Researcher: How does a nanobody grip a site that mixes greasy side chains, charges and exposed backbone? The target is a bacterial putative zinc ribbon domain-containing protein: MKTCIACGMPMKAAEDFPGGDQSKDYCVYCAREDGTMQSYPEKLEGMTEFLVRTQGLDHGAAHETAVRLMSKLPAWKDMRTNA

The starting binder is: EVQLVESGGGLVQPGGSLRLSCAASGRTSSIAVLAWYRQAPGKGRELVAGITFLDVITYADSVKGRFTISRDNAKNTLYLQMNSLRPEDTAVYYCVAIVPVSIGGRTGTVDIKYYWGQGTLVTVSS

This is the structural model for those sequences.
């Protein structure tokens, strides 16, 4: 079972992949309309808002949580070391 | 296209325990949050506990230390262990799955969909 490198969600069926392309290592929720993967700032903003809406965290707490979660994911874990 | 079936509700005395279960089926790979909400008579629905797919767990202040949320990913099942139950915990408890519809885009806005179970009644009464 594949997991998305950008958000960690499982990708089990073709509809979990951008455009049904199962060669991708990121999921449909982390893709832009053109099929490319979202950037770190785009994903951080989206993850922050997701936590605010679903977990009731204030925006600052949600942002810190999103940074911490994303730092563990393959797409972003090298950002701190390569930046 | 997610279906949720709760079980485990019932009548229990104050100080007692119950364990709720929620079996998820359908497109379960799209679920980003599993949660328990409750609705007491004459009140609105309130979040009791939630767990994200990355294991971020949140509890309502009123249940911290008494309730424990957990999940079994292999069985697509969500649990709520309820200990030290009080009369004010009396409510219909709903299993909820939260599915992202759109995350990101031009402003990074998030669009999400909630799927609700039918509910299981918990009554705490002496």
């Amino acid at each position: 079972m594949k997991t998305c490198i950008a958000c960690g969600m499982p990708m089990k069926a073709a509809e979990d992949f951008p455009g049904g392309d199962q060669s991708k290592d990121y999921c449909v929720y982390c893709a832009r309309e053109d099929g490319t993967m979202q950037s770190y700032p785009e994903k951080l903003e989206g993850m922050t808002e997701f936590l605010v809406r679903t977990q009731g965290l204030d925006h600052g707490a949600a942002h810190e949580t999103a940074v911490r979660l994303m730092s563990k994911l393959p797409a972003w874990k090298d950002m701190r070391t390569n930046a | 296209e997610v279906q949720l079936v709760e079980s485990g509700g019932g009548l229990v005395q104050p100080g007692g325990s119950l364990r709720l279960s929620c079996a998820a089926s359908g497109r379960t790979s799209s679920i980003a949050v599993l949660a328990w909400y409750r609705q007491a008579p004459g009140k609105g629905r309130e979040l009791v506990a939630g767990i994200t797919f990355l294991d971020v767990i949140t509890y309502a202040d009123s249940v911290k230390g008494r309730f424990t949320i957990s999940r079994d990913n292999a069985k697509n099942t969500l649990y709520l262990q309820m200990n030290s139950l009080r009369p004010e915990d009396t409510a219909v408890y709903y299993c909820v799955a939260i599915v992202p519809v759109s995350i990101g885009g031009r402003t990074g806005t998030v669009d999400i969909k909630y799927y609700w179970g039918q509910g299981t009644l918990v009554t705490v009464s002496s």

Modeller: Every structure and outcome here is computed, with no measurement behind it. Numbering runs sequentially along each chain, not by an antibody scheme. Each step compares swaps in the binder with the parent, the best design so far.

Researcher: I31 grazes target M9, while V110 rests on target G46 and F50 and hydrogen-bonds through its backbone to target R53. Is the binder improved by I31V with V110Y?

Modeller: It appears not; predicted binding is similar, so the parent stays. V31 still grazes M9, Y110 lies against target Y29, and binder R106 gains a salt bridge to target E33. Gains and losses may cancel.

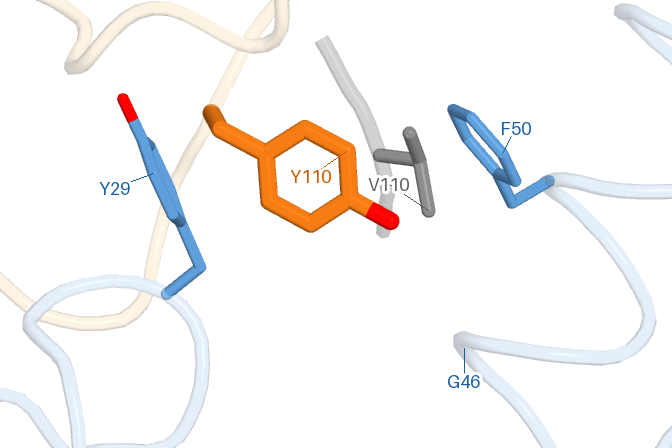
V110Y near target Y29, G46 and F50, with the old side chain gray, the new orange and target residues blue. Throughout, dashed lines are the polar contacts of just the one model drawn; the text goes by what most predictions agree on, which may be fewer bonds.

Researcher: G105 brushes target Q38, and Y114 brushes target R53 and T54. Do G105S and Y114L help?

Modeller: No, predicted binding stays about the same. S105 still brushes Q38, L114 has no lasting contact, and binder S102 meets target Y29. Both swapped positions seem peripheral.

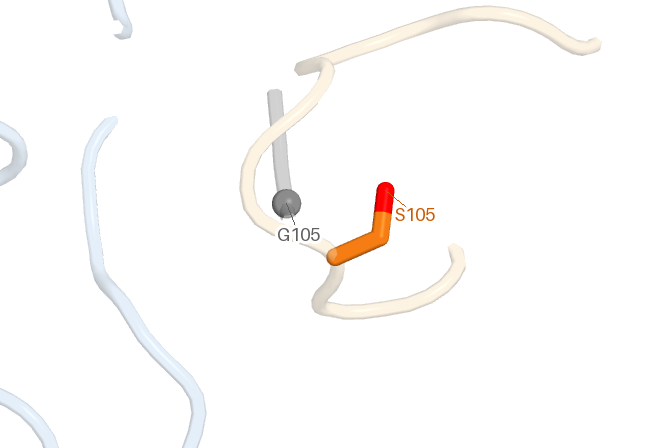
The binder's G105S swap.

Researcher: A32 sits against target M9 and F50, and V33 against target F50 and T54. True or false: A32I with V33Y strengthens binding.

Modeller: False; predicted binding gets far weaker. No reliable pose emerges, so the new contacts are unknown. Possibly one or both larger side chains cannot fit.

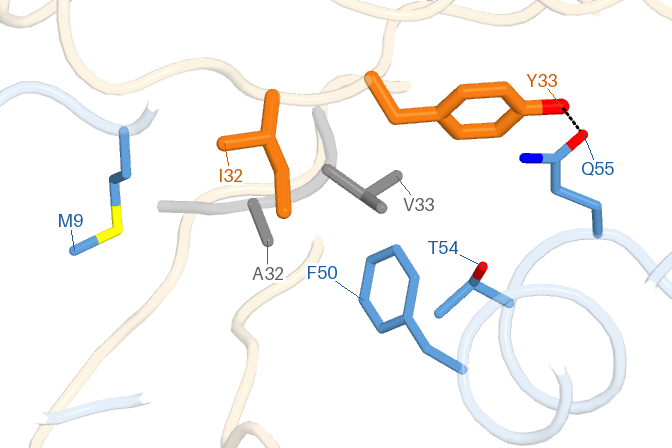
A32I and V33Y with target M9, F50, T54 and Q55.

Researcher: D111 skims target R53, and I112 leans on target F50 and R53. Would D111W with I112Y bind better or worse than the parent?

Modeller: Better, by prediction, making this the parent. Y112 keeps both partners, W111 has no stable contact, and binder T52 and F53 now reach target F50. Tyrosine may suit the aromatic ring and flat arginine group beside it, though neither swap is isolated.

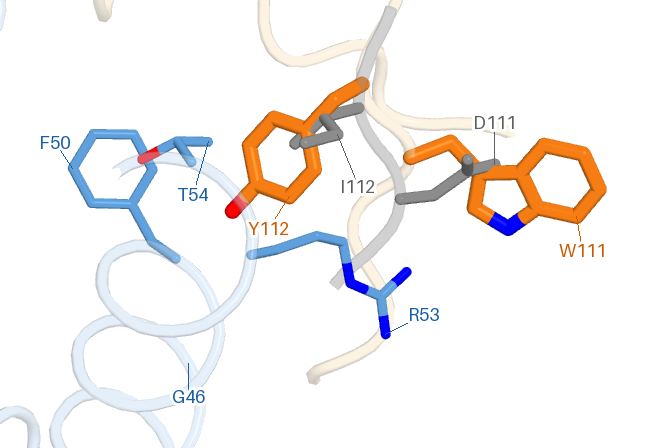
D111W and I112Y with target G46, F50, R53 and T54.

Researcher: G50 only just reaches target Q55. Is the binder improved by G50S?

Modeller: It appears not; modelled binding hardly moves. Hydrogen bonds form from S50 to Q55 and from binder S29 to target D16, while target T54 trades binder I98 for Y112. The bonds may merely repay the cost of displacing water.

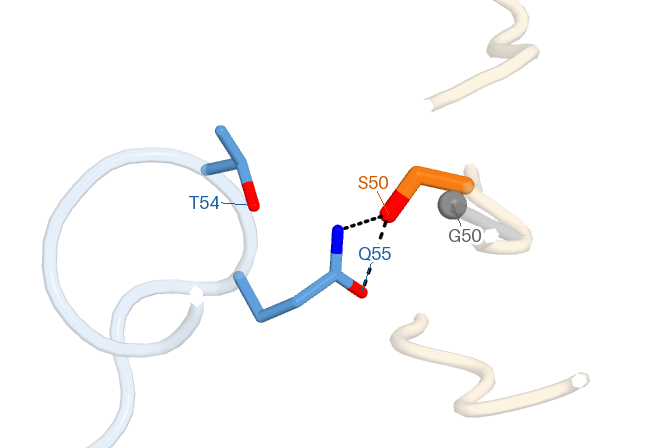
G50S with target T54 and Q55.

Researcher: L54 rests against target L69. Does L54M make binding stronger?

Modeller: No, it is predicted to stay level. Methionine keeps L69 and adds target L73, so either greasy side chain seems adequate.

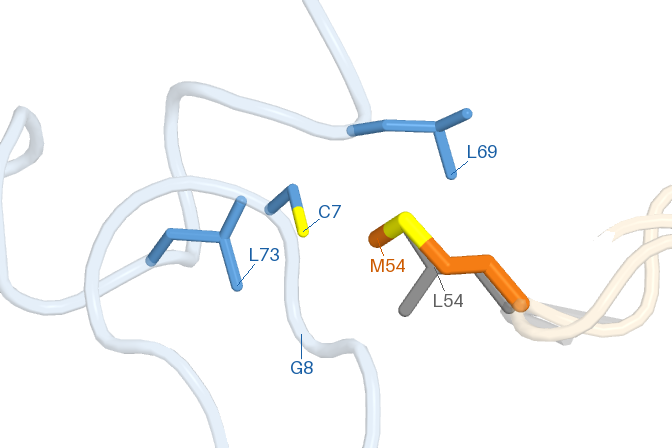
L54M with target C7, G8, L69 and L73.

Researcher: F53 covers target C7, G8, M9 and F50. True or false: F53Y strengthens binding.

Modeller: True, predicted binding improves, and the swap carries forward. The ring keeps its contacts and gains a hydrogen bond to the backbone of target C7. The added hydroxyl probably satisfies a polar group without disturbing the packing.

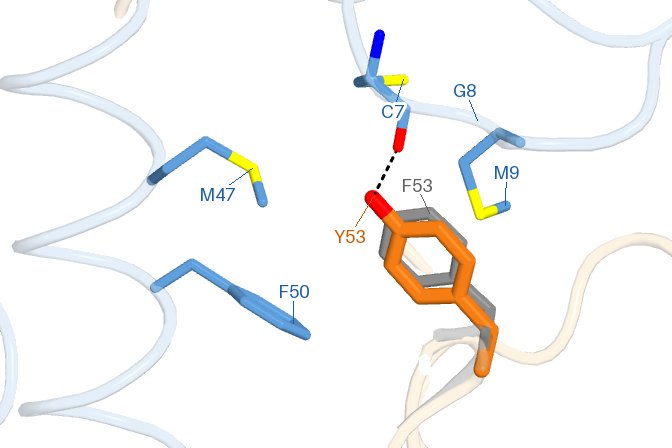
F53Y with target C7, G8, M9 and F50.

Researcher: V110 now grazes target Y29, and Y112 lies against target F50 and R53. Would V110Q with Y112D bind better or worse?

Modeller: Far worse than the parent, in the prediction. Q110 has no steady partner. D112 forms a salt bridge with R53, but both it and binder T52 lose target F50, although binder A32 gains target M9. A charge pair probably cannot replace the aromatic packing, but V110Q may share the blame.

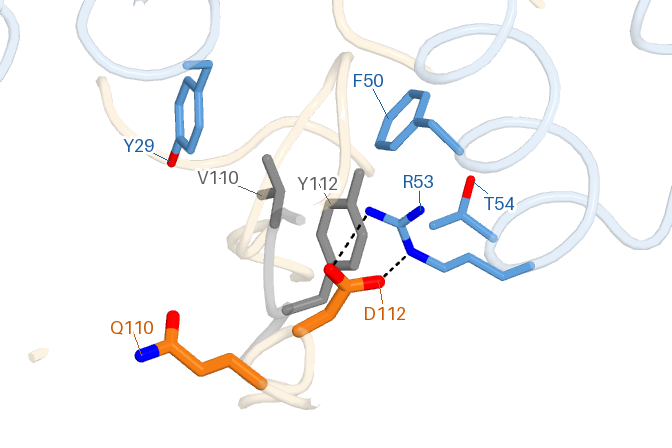
V110Q and Y112D with target Y29, F50, R53 and T54.

Researcher: T52 touches target F50 and Q55. Is the binder improved by T52E?

Modeller: It appears not; computed binding worsens sharply. E52 keeps both neighbours, but the pose shifts. The contacts alone don't explain the loss; perhaps a longer, charged side chain is costly to bury there.

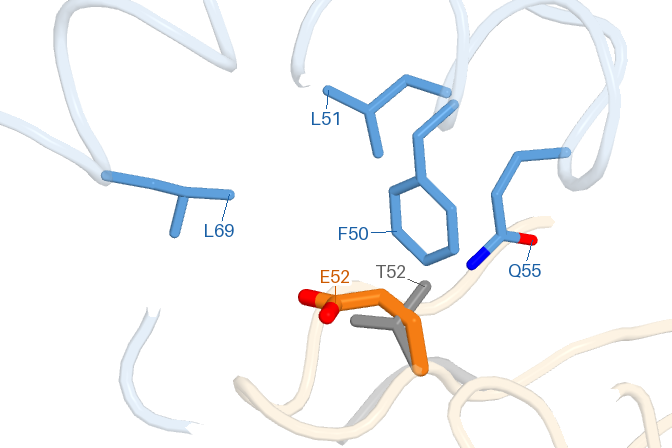
T52E with target F50, L51, Q55 and L69.

Researcher: S29 lightly touches target M9, P10 and K12, and I51 skims target Q55. Do S29D and I51D improve binding?

Modeller: No, predicted binding is much worse. D29 settles against K12, D51 still skims Q55, and binder L54 gains target M47, none of which explains the drop. Position 51 usually faces a nanobody's core, where a charge could be disruptive, but the swaps aren't separated.

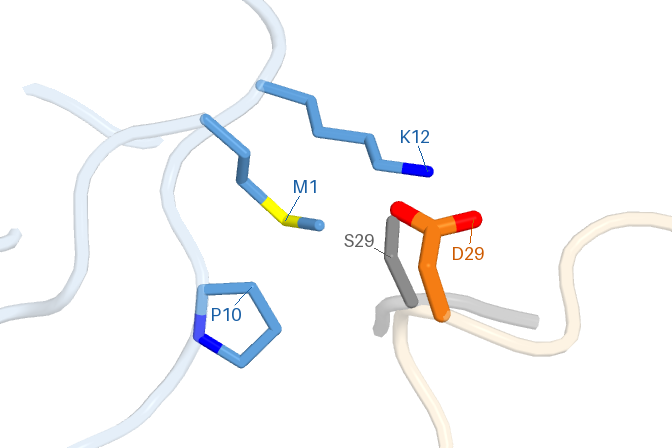
S29D with target M1, P10 and K12.

Researcher: R106 has no stable target contact in this parent. True or false: R106K strengthens binding.

Modeller: False; expected binding is essentially unchanged. Lysine finds no partner either and keeps the charge, so the target probably sees little difference.

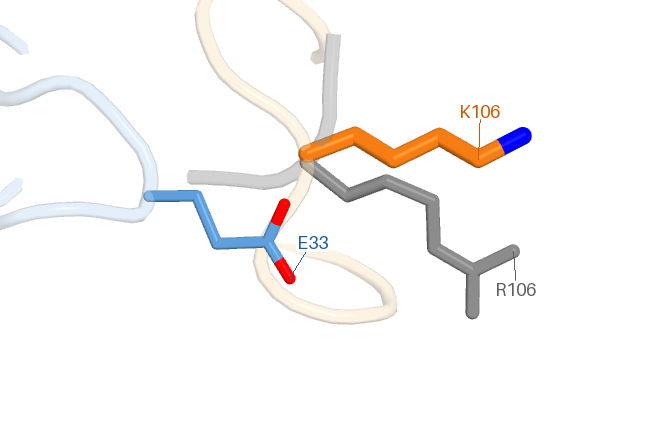
R106K with target E33.

Researcher: S29 still brushes target M9, P10 and K12. Would S29Q bind better or worse?

Modeller: Neither; the prediction is about the same. Q29 rests on K12, apparently to little effect. So this position tolerates a larger neutral residue, though that doesn't clear aspartate.

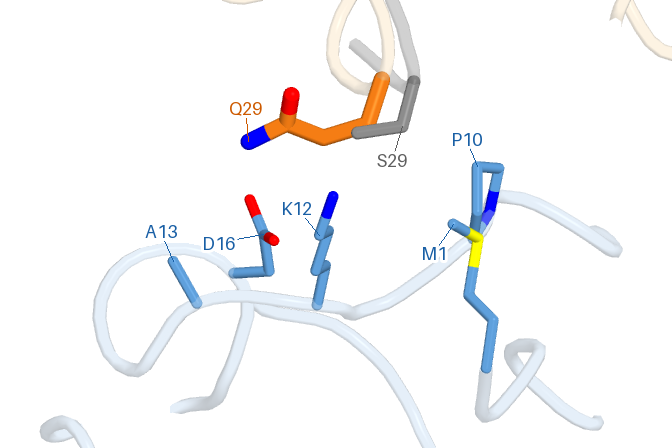
S29Q with target P10, K12, A13 and D16.

Researcher: S102 touches target Y29, while W111 lacks a steady partner. Is the binder improved by S102R with W111D?

Modeller: It appears so; predicted binding rises, and this becomes the parent. R102 lies along target V28 and Y29 and hydrogen-bonds to the V28 backbone. The restored D111 forms a salt bridge with target R53. The backbones of binder R106 and T107 gain hydrogen bonds to the target's E33 backbone and Q38, respectively. Either swap, or both, may seat the CDR3 loop better.

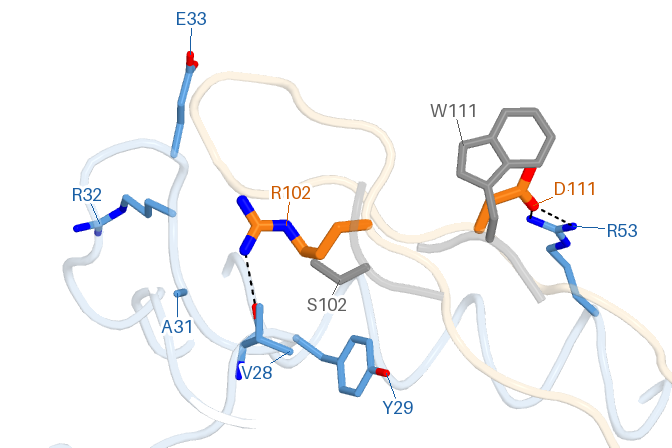
S102R and W111D with target V28, Y29, E33 and R53.

Researcher: Given that R102 contacts target V28 and Y29, does R102L make binding stronger?

Modeller: No, modelled binding is about the same, and arginine stays. Leucine keeps the packing without the hydrogen bond. Binder R106 loses its bond to target E33, and binder T107 loses its hold on target Q38 and E42. Covering V28 and Y29 may matter more than those contacts or the charge.

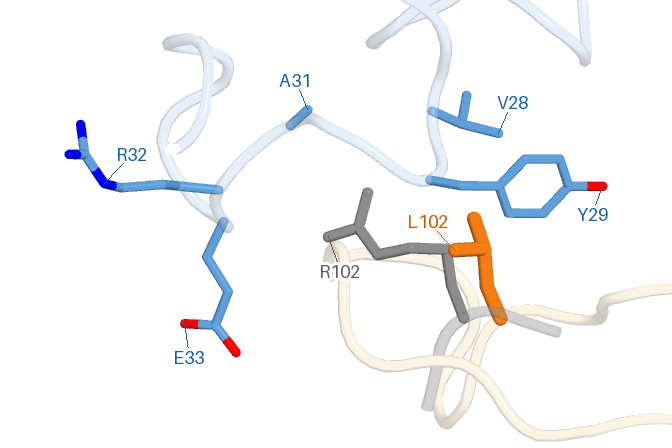
R102L with target V28, Y29, A31, R32 and E33.

Researcher: R27 lies against target E15 and forms a salt bridge with it. True or false: R27K strengthens binding.

Modeller: False; predicted binding is essentially unchanged. K27 loses the packing but keeps the salt bridge, suggesting that either positive residue serves.

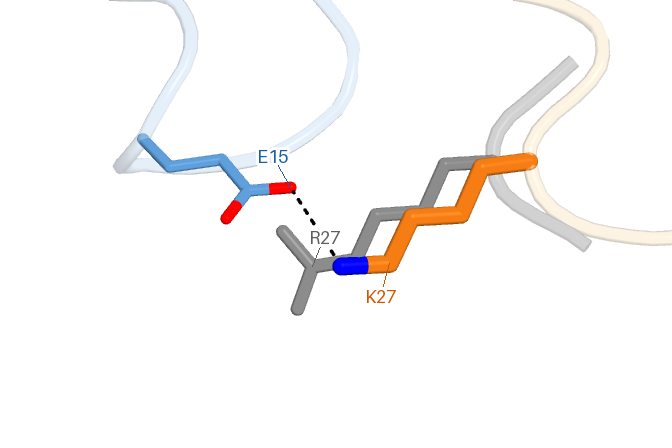
R27K with target E15.

Researcher: R106 now hydrogen-bonds to target E33, backbone to backbone. Would R106K bind better or worse than this parent?

Modeller: Neither; computed binding is about the same. K106 keeps that bond, presumably because it doesn't involve the side chain.

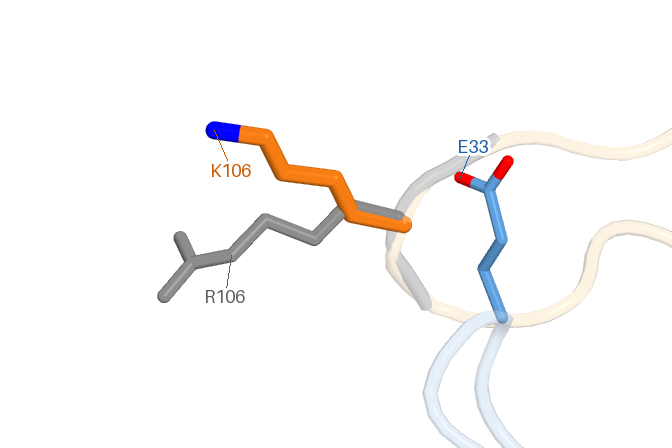
R106K beside target E33.

Researcher: Which design ranks highest overall?

Modeller: The one carrying F53Y, S102R and I112Y. Its interface is confidently modelled, and it is predicted to bind far better than the start: EVQLVESGGGLVQPGGSLRLSCAASGRTSSIAVLAWYRQAPGKGRELVAGITYLDVITYADSVKGRFTISRDNAKNTLYLQMNSLRPEDTAVYYCVAIVPVRIGGRTGTVDYKYYWGQGTLVTVSS

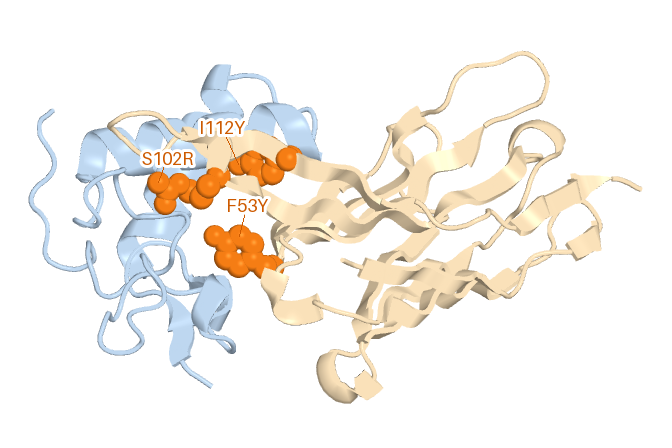
The final complex, with the target pale blue, the binder pale orange and side chains differing from the start as orange spheres.

Researcher: What does this target want from a binder?

Modeller: The predictions favor uncharged packing around target F50: compact side chains at binder positions 32, 33 and 52, and aromatic rings at 53 and 112. Tyrosine at 53 has the clearest support, adding a bond to the target's C7 backbone.

Around that centre, they favor arginine or leucine at binder 102 over target V28 and Y29, and leucine or methionine at 54 against target L69. The best design also pairs binder D111 with target R53, and a positive residue at 27 with target E15.

They argue against glutamate at binder 52 and, on evidence from paired swaps only, against extra bulk at 32 and 33, V110Q with Y112D, and aspartates at 29 and 51. Extra contacts alone, as with G50S or L54M, need not improve predicted binding.